Scientist: How does an antibody grip a surface where lysines lie among exposed tyrosines and glycines, so that charge and shape both need matching? That is the problem at this site on a bacterial NifU family FeS assembly protein of the SUF system.

The target is: MEQQLNELYHPLILEHNQHPRHYEKHPEAGVILDAYNSLCGDKFKLYLDIKEGRVVQASFSGYGCAVSKAATSVLVDKIQGKTLEEVKILLGDYFAATKTEHKLAIDIDPDLLAFAAAKKFPGRLKCAVLSWEAMEEYLQRR

The starting Fv is: VH: QITLKESGPTLVKPTQTLTLTCTVSGFSLTEYDVHWIRQPPGKALEWLGVILRNSKAYYNAAFMSRLTITKDNSKNQVVLTMNNMDPVDTATYYCAREDDGEVYFDYWGQGTLVTVSS VL: DIQMTQSPSSLSASVGDRVTITCKASQDILYNLAWYQQKPGKAPKLLIYDASKRHTGVPDRFSGSGYGTDFTFTISSLQPEDIATYFCQQNNRLPFTFGQGTKLEIK

In silico complex, binder last:
């Protein structure tokens, strides 16, 4: 139990919680996504500008636990400048890291693997995937 | 003009249930989240809970067992229900609007003092 | 829960004085802090949000600074109408919590 909780305090998670990337309101953004966790009240907005299938700017605002804030920080940082096709790949890698129990056969970005322990704690899994699922839902509806 | 106004009883007996109504004007409850906050006389403000624009509610754990927040979007009303009132619950009760996703409270009701005594 | 501790609990100052109030969070809240003014019998009034940004219509003499756990609120030149209780609020996570307040009086 103590060893598994230490995995949730991965240095990358602590860094992104203390220094979140692109943590700023952008109410004029072309796309604004809401991410709510009704279990704990975590609430984030994602602000996206997408031009010709590419994320030219991404930011977020809101409140929540350390894991959800860090996961959202990683998301907005990683999608800057990516095409939506690249974002879909990134989402697939993240969900493989956080949701599967199988040993992964491919190299996954270590920054995404920092959240792998979340699947062992069901309440933390929702925190880890909250904003990433909002992004996935947006892409599926396009 | 954005306004919030609390209404309900000002005197409640111990063990009774308190029901307060926050009536809003100048904004839609489908677009903004509304919070309940109370202030015991001479003490710090205490956050009680929020009802989100999607009608989900979240509560401070200290009050969760006896607190319910509901709303009626078409009537512009948010309702606080608090069971089993005790003299320590004597306070001024406020409803407040959350500025869109960044939680500071830009508009507050005038507050209503609720006294809990025999 | 994140505890917010203000210092001092009360102070007296003269018109024209620079007034400084501090707020300390029990854990890192980044810049997620607001300052309110509350006069007797009135609802709180938002002055500063995001630690340092003045809300619309708030005079320039009010300012805030800080990041992490230690925050400062300043009135650069105290005016007679500034008699009030001032308090901070963290909005980093639920439940939102408030400082106990600093009562400001004029000498």
């Amino acid at each position: 139990m103590e060893q598994q909780l230490n995995e949730l305090y991965h240095p990358l998670i602590l860094e992104h919680n203390q220094h979140p990337r692109h943590y700023e309101k952008h109410p004029e953004a072309g796309v604004i996504l809401d991410a709510y966790n009704s279990l704990c009240g975590d609430k984030f907005k994602l602000y996206l500008d997408i031009k010709e299938g590419r994320v030219v700017q991404a930011s977020f605002s809101g409140y929540g636990c350390a894991v959800s804030k860090a996961a959202t920080s990683v998301l907005v940082d990683k999608i800057q400048g990516k095409t939506l096709e690249e974002v879909k790949i990134l989402l697939g890698d993240y969900f493989a890291a956080t949701k599967t129990e199988h040993k992964l056969a491919i190299d996954i970005d270590p920054d995404l693997l920092a959240f792998a322990a979340a699947k062992k704690f069901p309440g933390r899994l929702k925190c880890a995937v909250l904003s990433w699922e909002a992004m996935e839902e947006y892409l599926q509806r396009r | 003009q954005i306004t919030l106004k609390e209404s309900g009883p000002t005197l409640v007996k111990p063990t009774q249930t308190l029901t307060l109504t926050c009536t809003v004007s100048g904004f839609s409850l489908t677009e903004y989240d509304v919070h309940w906050i109370r202030q015991p006389p001479g003490k710090a403000l205490e956050w009680l809970g929020v009802i989100l624009r999607n009608s989900k509610a979240y509560y401070n754990a200290a009050f969760m067992s006896r607190l319910t927040i509901t709303k009626d979007n078409s009537k512009n009303q948010v309702v606080l229900t608090m069971n089993n009132m005790d003299p320590v619950d004597t306070a001024t009760y406020y409803c407040a609007r959350e500025d869109d996703g960044e939680v500071y409270f830009d508009y507050w009701g005038q507050g209503t003092l609720v006294t809990v005594s025999s | 829960d994140i505890q917010m501790t203000q210092s001092p609990s009360s102070l007296s100052a003269s018109v024209g004085d620079r007034v400084t109030i501090t707020c300390k969070a029990s854990q890192d809240i980044l810049y997620n802090l607001a300052w309110y003014q509350q006069k007797p019998g009135k609802a709180p009034k938002l002055l500063i949000y995001d630690a340092s940004k003045r809300h619309t219509g708030v005079p320039d003499r009010f300012s805030g600074s800080g990041y992490g756990t230690d925050f400062t609120f300043t009135i650069s030149s105290l005016q007679p109408e500034d008699i009030a209780t001032y308090f901070c609020q963290q909005n980093n996570r639920l439940p939102f919590t408030f400082g106990q307040g600093t009562k400001l009086e004029i000498k």

Colleague: Structures and outcomes here are all modelled predictions, not measurements. HC and LC mark the antibody's heavy and light chains, and residues without either label belong to the target. Numbering is sequential along each chain. Each variant is compared with the reference, the best design so far.

Scientist: Take HC D99A with LC Y31W. HC Asp99 has no steady partner on the target, while LC Tyr31 rests against Tyr23 and hydrogen-bonds to its backbone.

Colleague: The pair is predicted to destabilize the complex severely. No reliable pose emerges, so I cannot tell whether the bulkier ring or the missing aspartate is responsible.

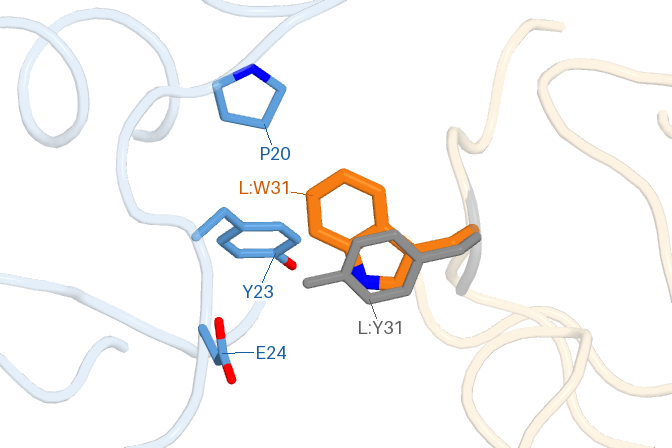
LC Y31W laid onto the reference pose, with the old side chain gray, the new one orange, and target Pro20, Tyr23 and Glu24 blue. Each close-up shows one of several predicted models, with close polar atoms joined by dashes; the text goes by what most predictions agree on, which may be fewer bonds.

Scientist: What about HC R53Y with LC R93Y? HC Arg53 sits near the like charges of Lys43 and Lys45, and LC Arg93 lies against Cys65.

Colleague: This variant underperforms badly in silico. Its placement is uncertain, and any relief from charge repulsion is apparently outweighed.

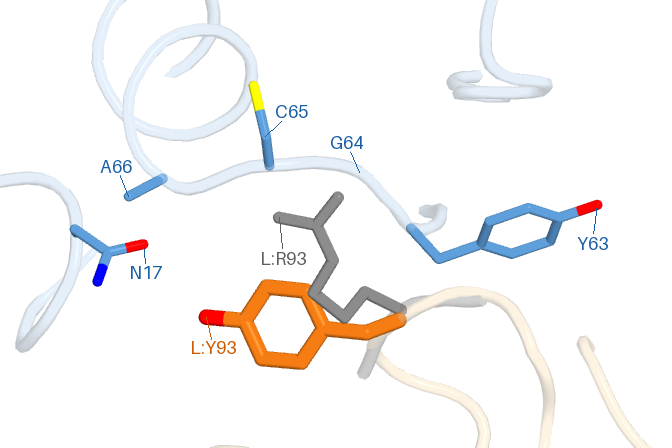
LC R93Y with target Asn17, Tyr63, Gly64 and Cys65.

Scientist: And LC L30H with LC N92F? LC Leu30 contacts Gln18 and Pro20. LC Asn92 hydrogen-bonds to Lys69 and, backbone to backbone, to Gly64.

Colleague: These changes are expected to hurt greatly, again leaving no dependable pose. A phenylalanine side chain cannot hydrogen-bond as asparagine does, and histidine is more polar than leucine, so either could contribute.

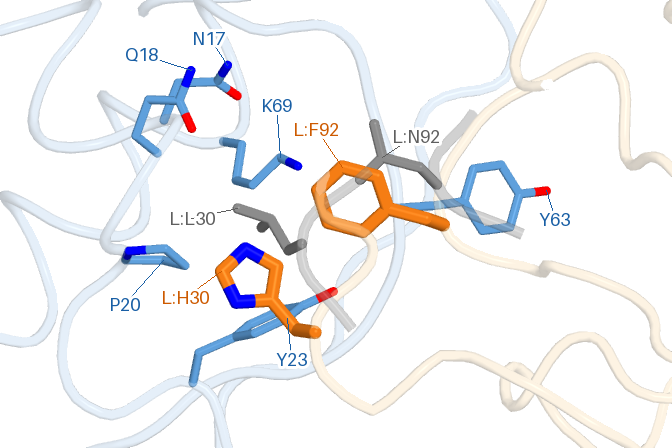
LC L30H and N92F with target Gln18, Pro20, Tyr23 and Lys69.

Scientist: What does HC R53G do alone, removing that positive charge near Lys43 and Lys45?

Colleague: It is predicted to diminish binding sharply. There are no trustworthy contacts to explain why, though glycine may make this CDR-H2 loop too flexible.

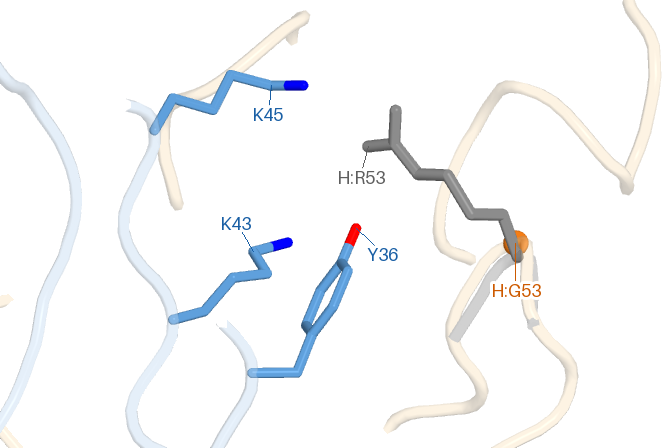
HC R53G laid onto the reference pose, with target Tyr36, Lys43 and Lys45.

Scientist: How does LC R93Q fare, replacing the arginine that lies against Cys65?

Colleague: It outperforms the start in silico and becomes the reference. The glutamine only grazes Tyr63 and Gly64. Elsewhere, HC Tyr58 gains a hydrogen bond to the Ser38 backbone, while LC Tyr67 loses one to the Gln18 backbone. A smaller, neutral residue may let the antibody settle differently.

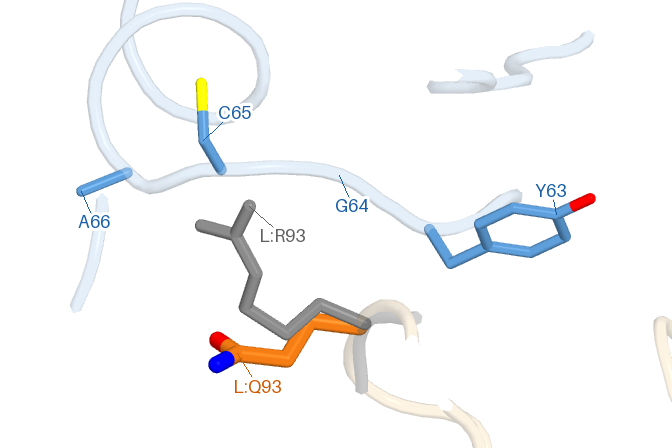
LC R93Q with target Tyr63, Gly64, Cys65 and Ala66.

Scientist: Consider LC Y31K, at the tyrosine that touches Tyr23 and bonds to its backbone.

Colleague: Predicted binding is about the same, so the reference stands. Lysine keeps both contacts, suggesting that the ring is dispensable. The LC Tyr67 bond returns, but the HC Tyr58 bond to Ser38 goes, as does a salt bridge between LC Asp50 and Lys25.

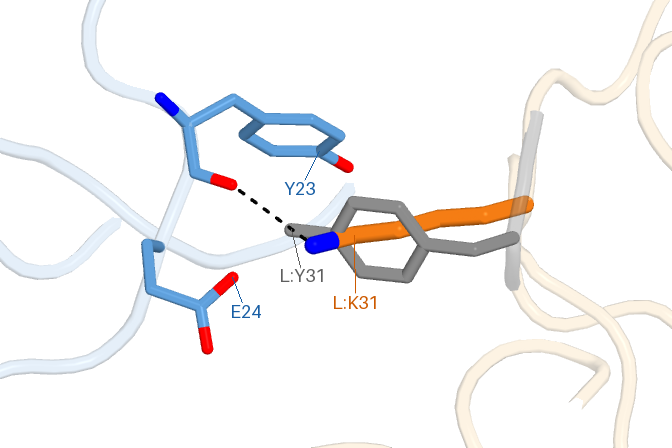
LC Y31K with target Tyr23 and Glu24.

Scientist: What of HC D100Q with LC L94H? HC Asp100 forms a salt bridge with Lys45, and LC Leu94 sits against Gly41 and Tyr63.

Colleague: Together they are expected to hurt. Glutamine scarcely reaches Lys45, and although histidine keeps leucine's partners, LC Asn92 loses its backbone bond to Gly64. Either lost interaction could account for the decline.

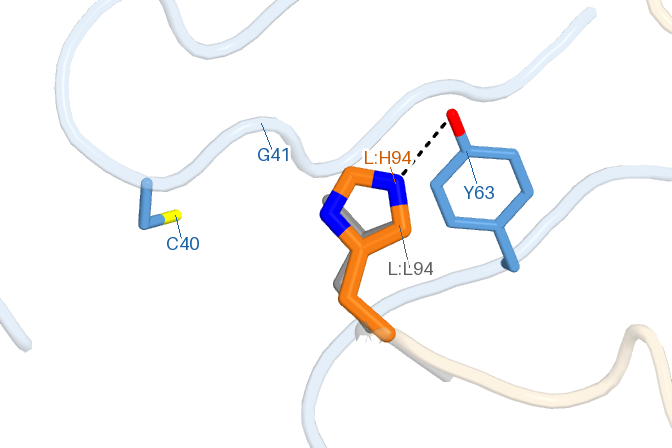
LC L94H with target Cys40, Gly41 and Tyr63.

Scientist: In CDR-H3, HC Gly101 only brushes Lys25, Lys45, Tyr47 and Ser61, while HC Val103 contacts Tyr63. What happens with HC G101V and HC V103M?

Colleague: They are predicted to boost binding greatly, and both carry forward. The new valine meets Pro27, and methionine stretches across Lys43, Lys45, Gly62 and Tyr63. HC Arg53 gains a hydrogen bond to Tyr36, HC Glu98 gains one to Tyr63, and HC Tyr58 reaches Leu39. Lysine stems are hydrocarbon, so larger nonpolar side chains can plausibly cover more of this charged face, though neither change is isolated.

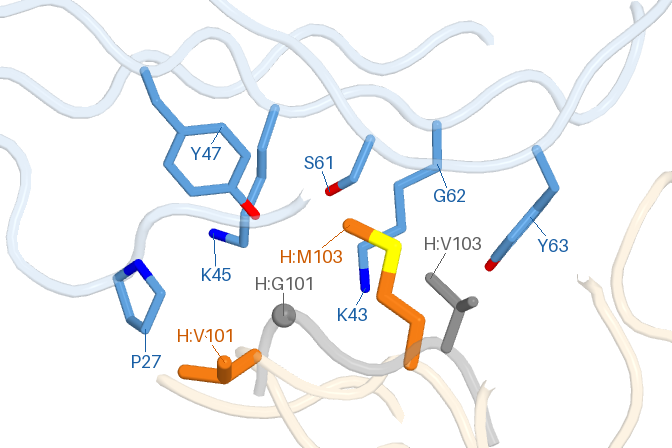
HC G101V and V103M with target Pro27, Lys43, Lys45, Gly62 and Tyr63.

Scientist: How about HC E102D with LC L30A? HC Glu102 has a backbone hydrogen bond with Lys25, and LC Leu30 now touches Pro20 and Tyr23.

Colleague: That variant underperforms in silico. Aspartate makes a salt bridge with Lys25, but alanine retains only Tyr23. Uncovering Pro20 may cost more than the new charge pair returns.

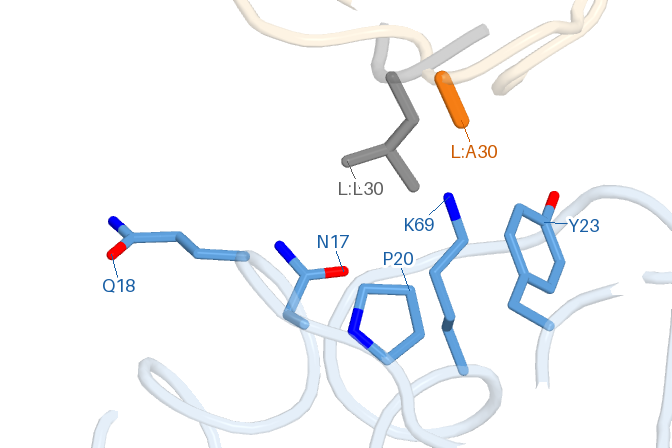
LC L30A with target Gln18, Pro20 and Tyr23.

Scientist: Then HC M103L with LC N92E? The methionine spans Lys43, Lys45, Gly62 and Tyr63, and the asparagine bonds to Gly64 and Lys69.

Colleague: This combination is predicted to destabilize the complex. Glutamate keeps the Gly64 bond and forms a salt bridge with Lys69, and HC Asp100 adds a backbone bond with Lys45. Leucine, however, reaches only Tyr63. Lost packing is a likely cause, though the cost of stripping water from glutamate could also matter.

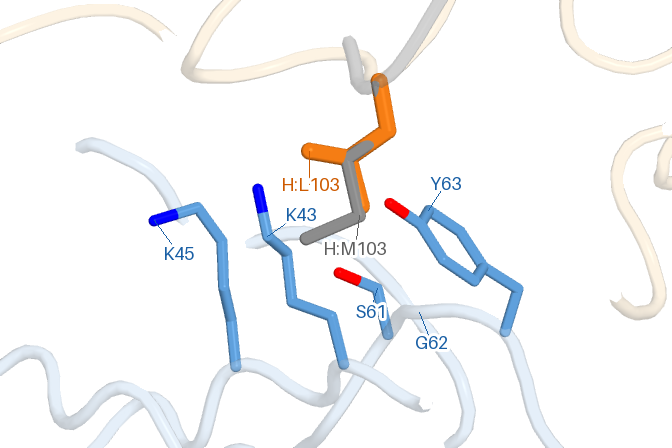
HC M103L with target Lys43, Lys45, Gly62 and Tyr63.

Scientist: HC Arg53 now lies against Tyr36 and hydrogen-bonds to it, still close to Lys43 and Lys45. What does HC R53I do?

Colleague: It comes out roughly level in silico, and arginine stays. Isoleucine hardly touches Tyr36, so lost contact may offset reduced repulsion. Unlike glycine, it may also preserve the loop's shape, although the two changes sit in different references.

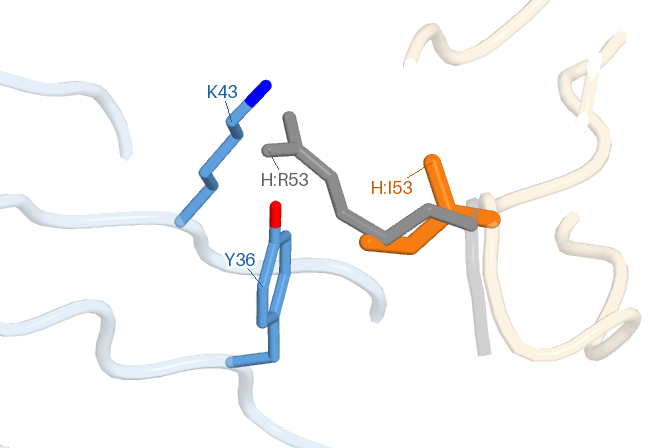
HC R53I with target Tyr36 and Lys43.

Scientist: And HC L52W with HC D100W? HC Leu52 just skims Tyr36. HC Asp100 pairs with Lys45 but lies near the like charge of Asp34.

Colleague: The pair is predicted to stabilize the complex, and this variant becomes the reference. HC Trp52 covers Tyr36, Asn37, Ser38, Gly41, Asp42 and Lys43, and hydrogen-bonds to Tyr63. HC Trp100 trades the salt bridge for contact with Pro27 and Ile32 and a backbone bond with Lys45. HC Arg53 now pairs with Asp34 and escapes Lys43, while HC Asn54 meets Tyr36 and HC Val101 meets Lys25. Broader packing and better charge placement probably both contribute, but the credit belongs to the changes jointly.

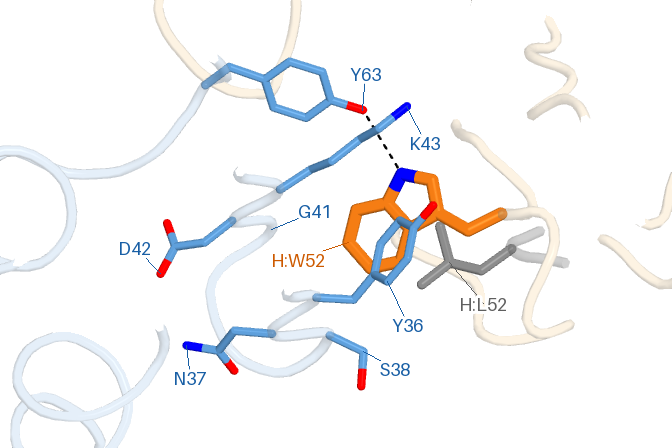
HC L52W with target Tyr36, Asn37, Ser38, Gly41, Asp42, Lys43 and Tyr63.

Scientist: What follows from HC N54K with HC M103H? The asparagine touches Tyr36, and the methionine still spans Lys43, Lys45, Gly62 and Tyr63.

Colleague: Little difference in binding is expected, and neither is kept. Lysine maintains the Tyr36 contact. Histidine gives up Lys43 but holds the other partners and hydrogen-bonds to Ser61, which suggests that broad coverage matters more here than methionine itself.

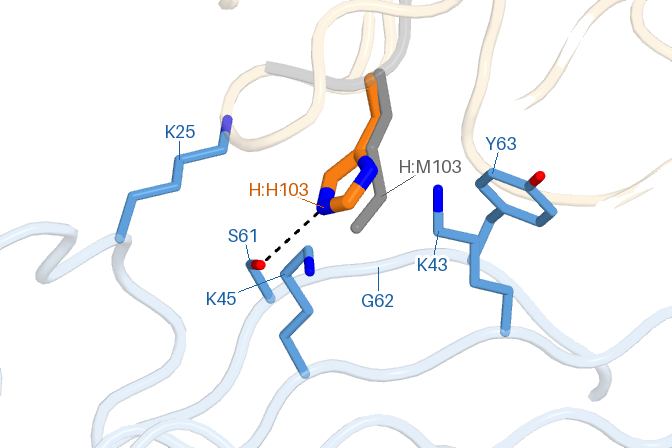
HC M103H with target Lys43, Lys45, Ser61, Gly62 and Tyr63.

Scientist: Take HC K56E with LC N92S. HC Lys56 makes glancing contact with Ser38, and LC Asn92 still bonds to Gly64 and Lys69.

Colleague: In silico it is about a tie, leaving the reference unchanged. Glutamate settles against Ser38, while serine preserves both bonds and adds a backbone bond with Lys69. A small polar residue seems sufficient there.

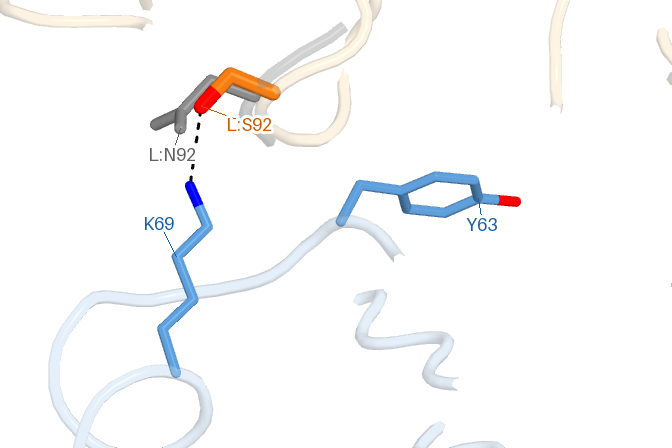
LC N92S with target Tyr63 and Lys69.

Scientist: What about HC H35W with LC D28Q? HC His35 lightly touches Tyr63, as LC Asp28 does Gln18.

Colleague: These are expected to hurt. Both new residues remain marginal contacts. HC Tyr58 gains a bond to the Cys40 backbone, but HC Arg53 loses its bond to Tyr36 and HC Glu98 its packing against Tyr63. The tryptophan may disturb its neighbours, though its effect is not isolated.

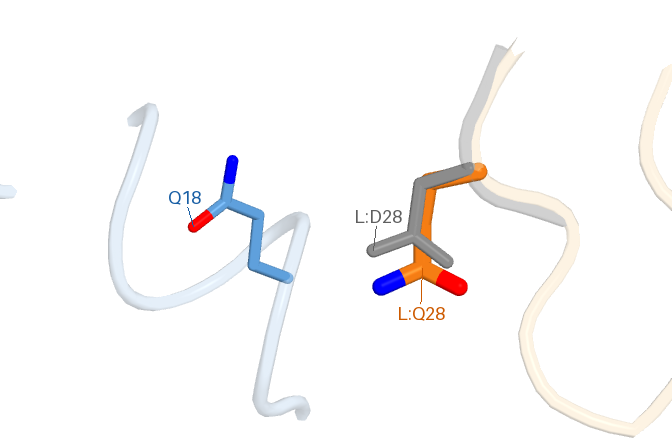
LC D28Q with target Gln18.

Scientist: Which design ranks highest overall?

Colleague: The one carrying LC R93Q and HC L52W, D100W, G101V and V103M. It far outperforms the start in silico, with a confidently modelled interface.

Its sequence is: VH: QITLKESGPTLVKPTQTLTLTCTVSGFSLTEYDVHWIRQPPGKALEWLGVIWRNSKAYYNAAFMSRLTITKDNSKNQVVLTMNNMDPVDTATYYCAREDWVEMYFDYWGQGTLVTVSS VL: DIQMTQSPSSLSASVGDRVTITCKASQDILYNLAWYQQKPGKAPKLLIYDASKRHTGVPDRFSGSGYGTDFTFTISSLQPEDIATYFCQQNNQLPFTFGQGTKLEIK

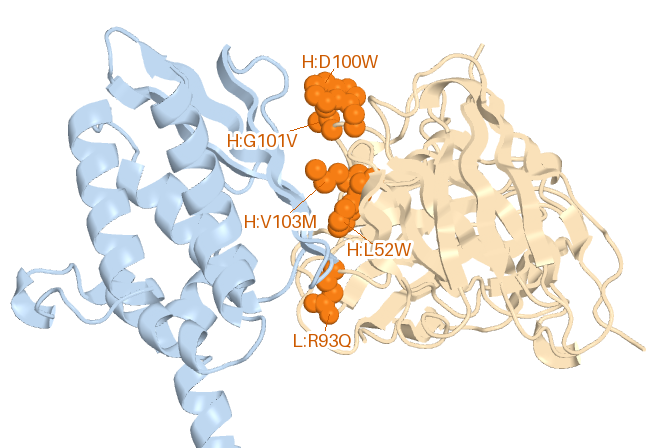
The whole final complex, with the target pale blue, the binder pale orange, and side chains that differ from the start as orange spheres.

Scientist: So what does this target want from a binder?

Colleague: The predictions favor broad packing across its strands and nearby loops: tryptophan at HC 52 beside Tyr36, tryptophan and valine at HC 100 and 101 around Pro27, and a far-reaching side chain such as methionine or histidine at HC 103. They retain acidic partners for the lysines, with HC Asp33 and HC Glu98 at Lys43, and HC Glu102 and LC Asp50 at Lys25.

On the light chain, they favor leucine at LC 30 against Pro20, tyrosine or lysine at LC 31 for the Tyr23 backbone, a small hydrogen-bonding residue at LC 92, and glutamine over arginine at LC 93, with LC Leu94 and LC Phe96 against Tyr63.

They argue against glycine at HC 53. Less certainly, because those changes come in pairs, they disfavor new aromatic bulk at HC 35 or LC 31, 92 and 93, and giving up packing in exchange for an extra salt bridge.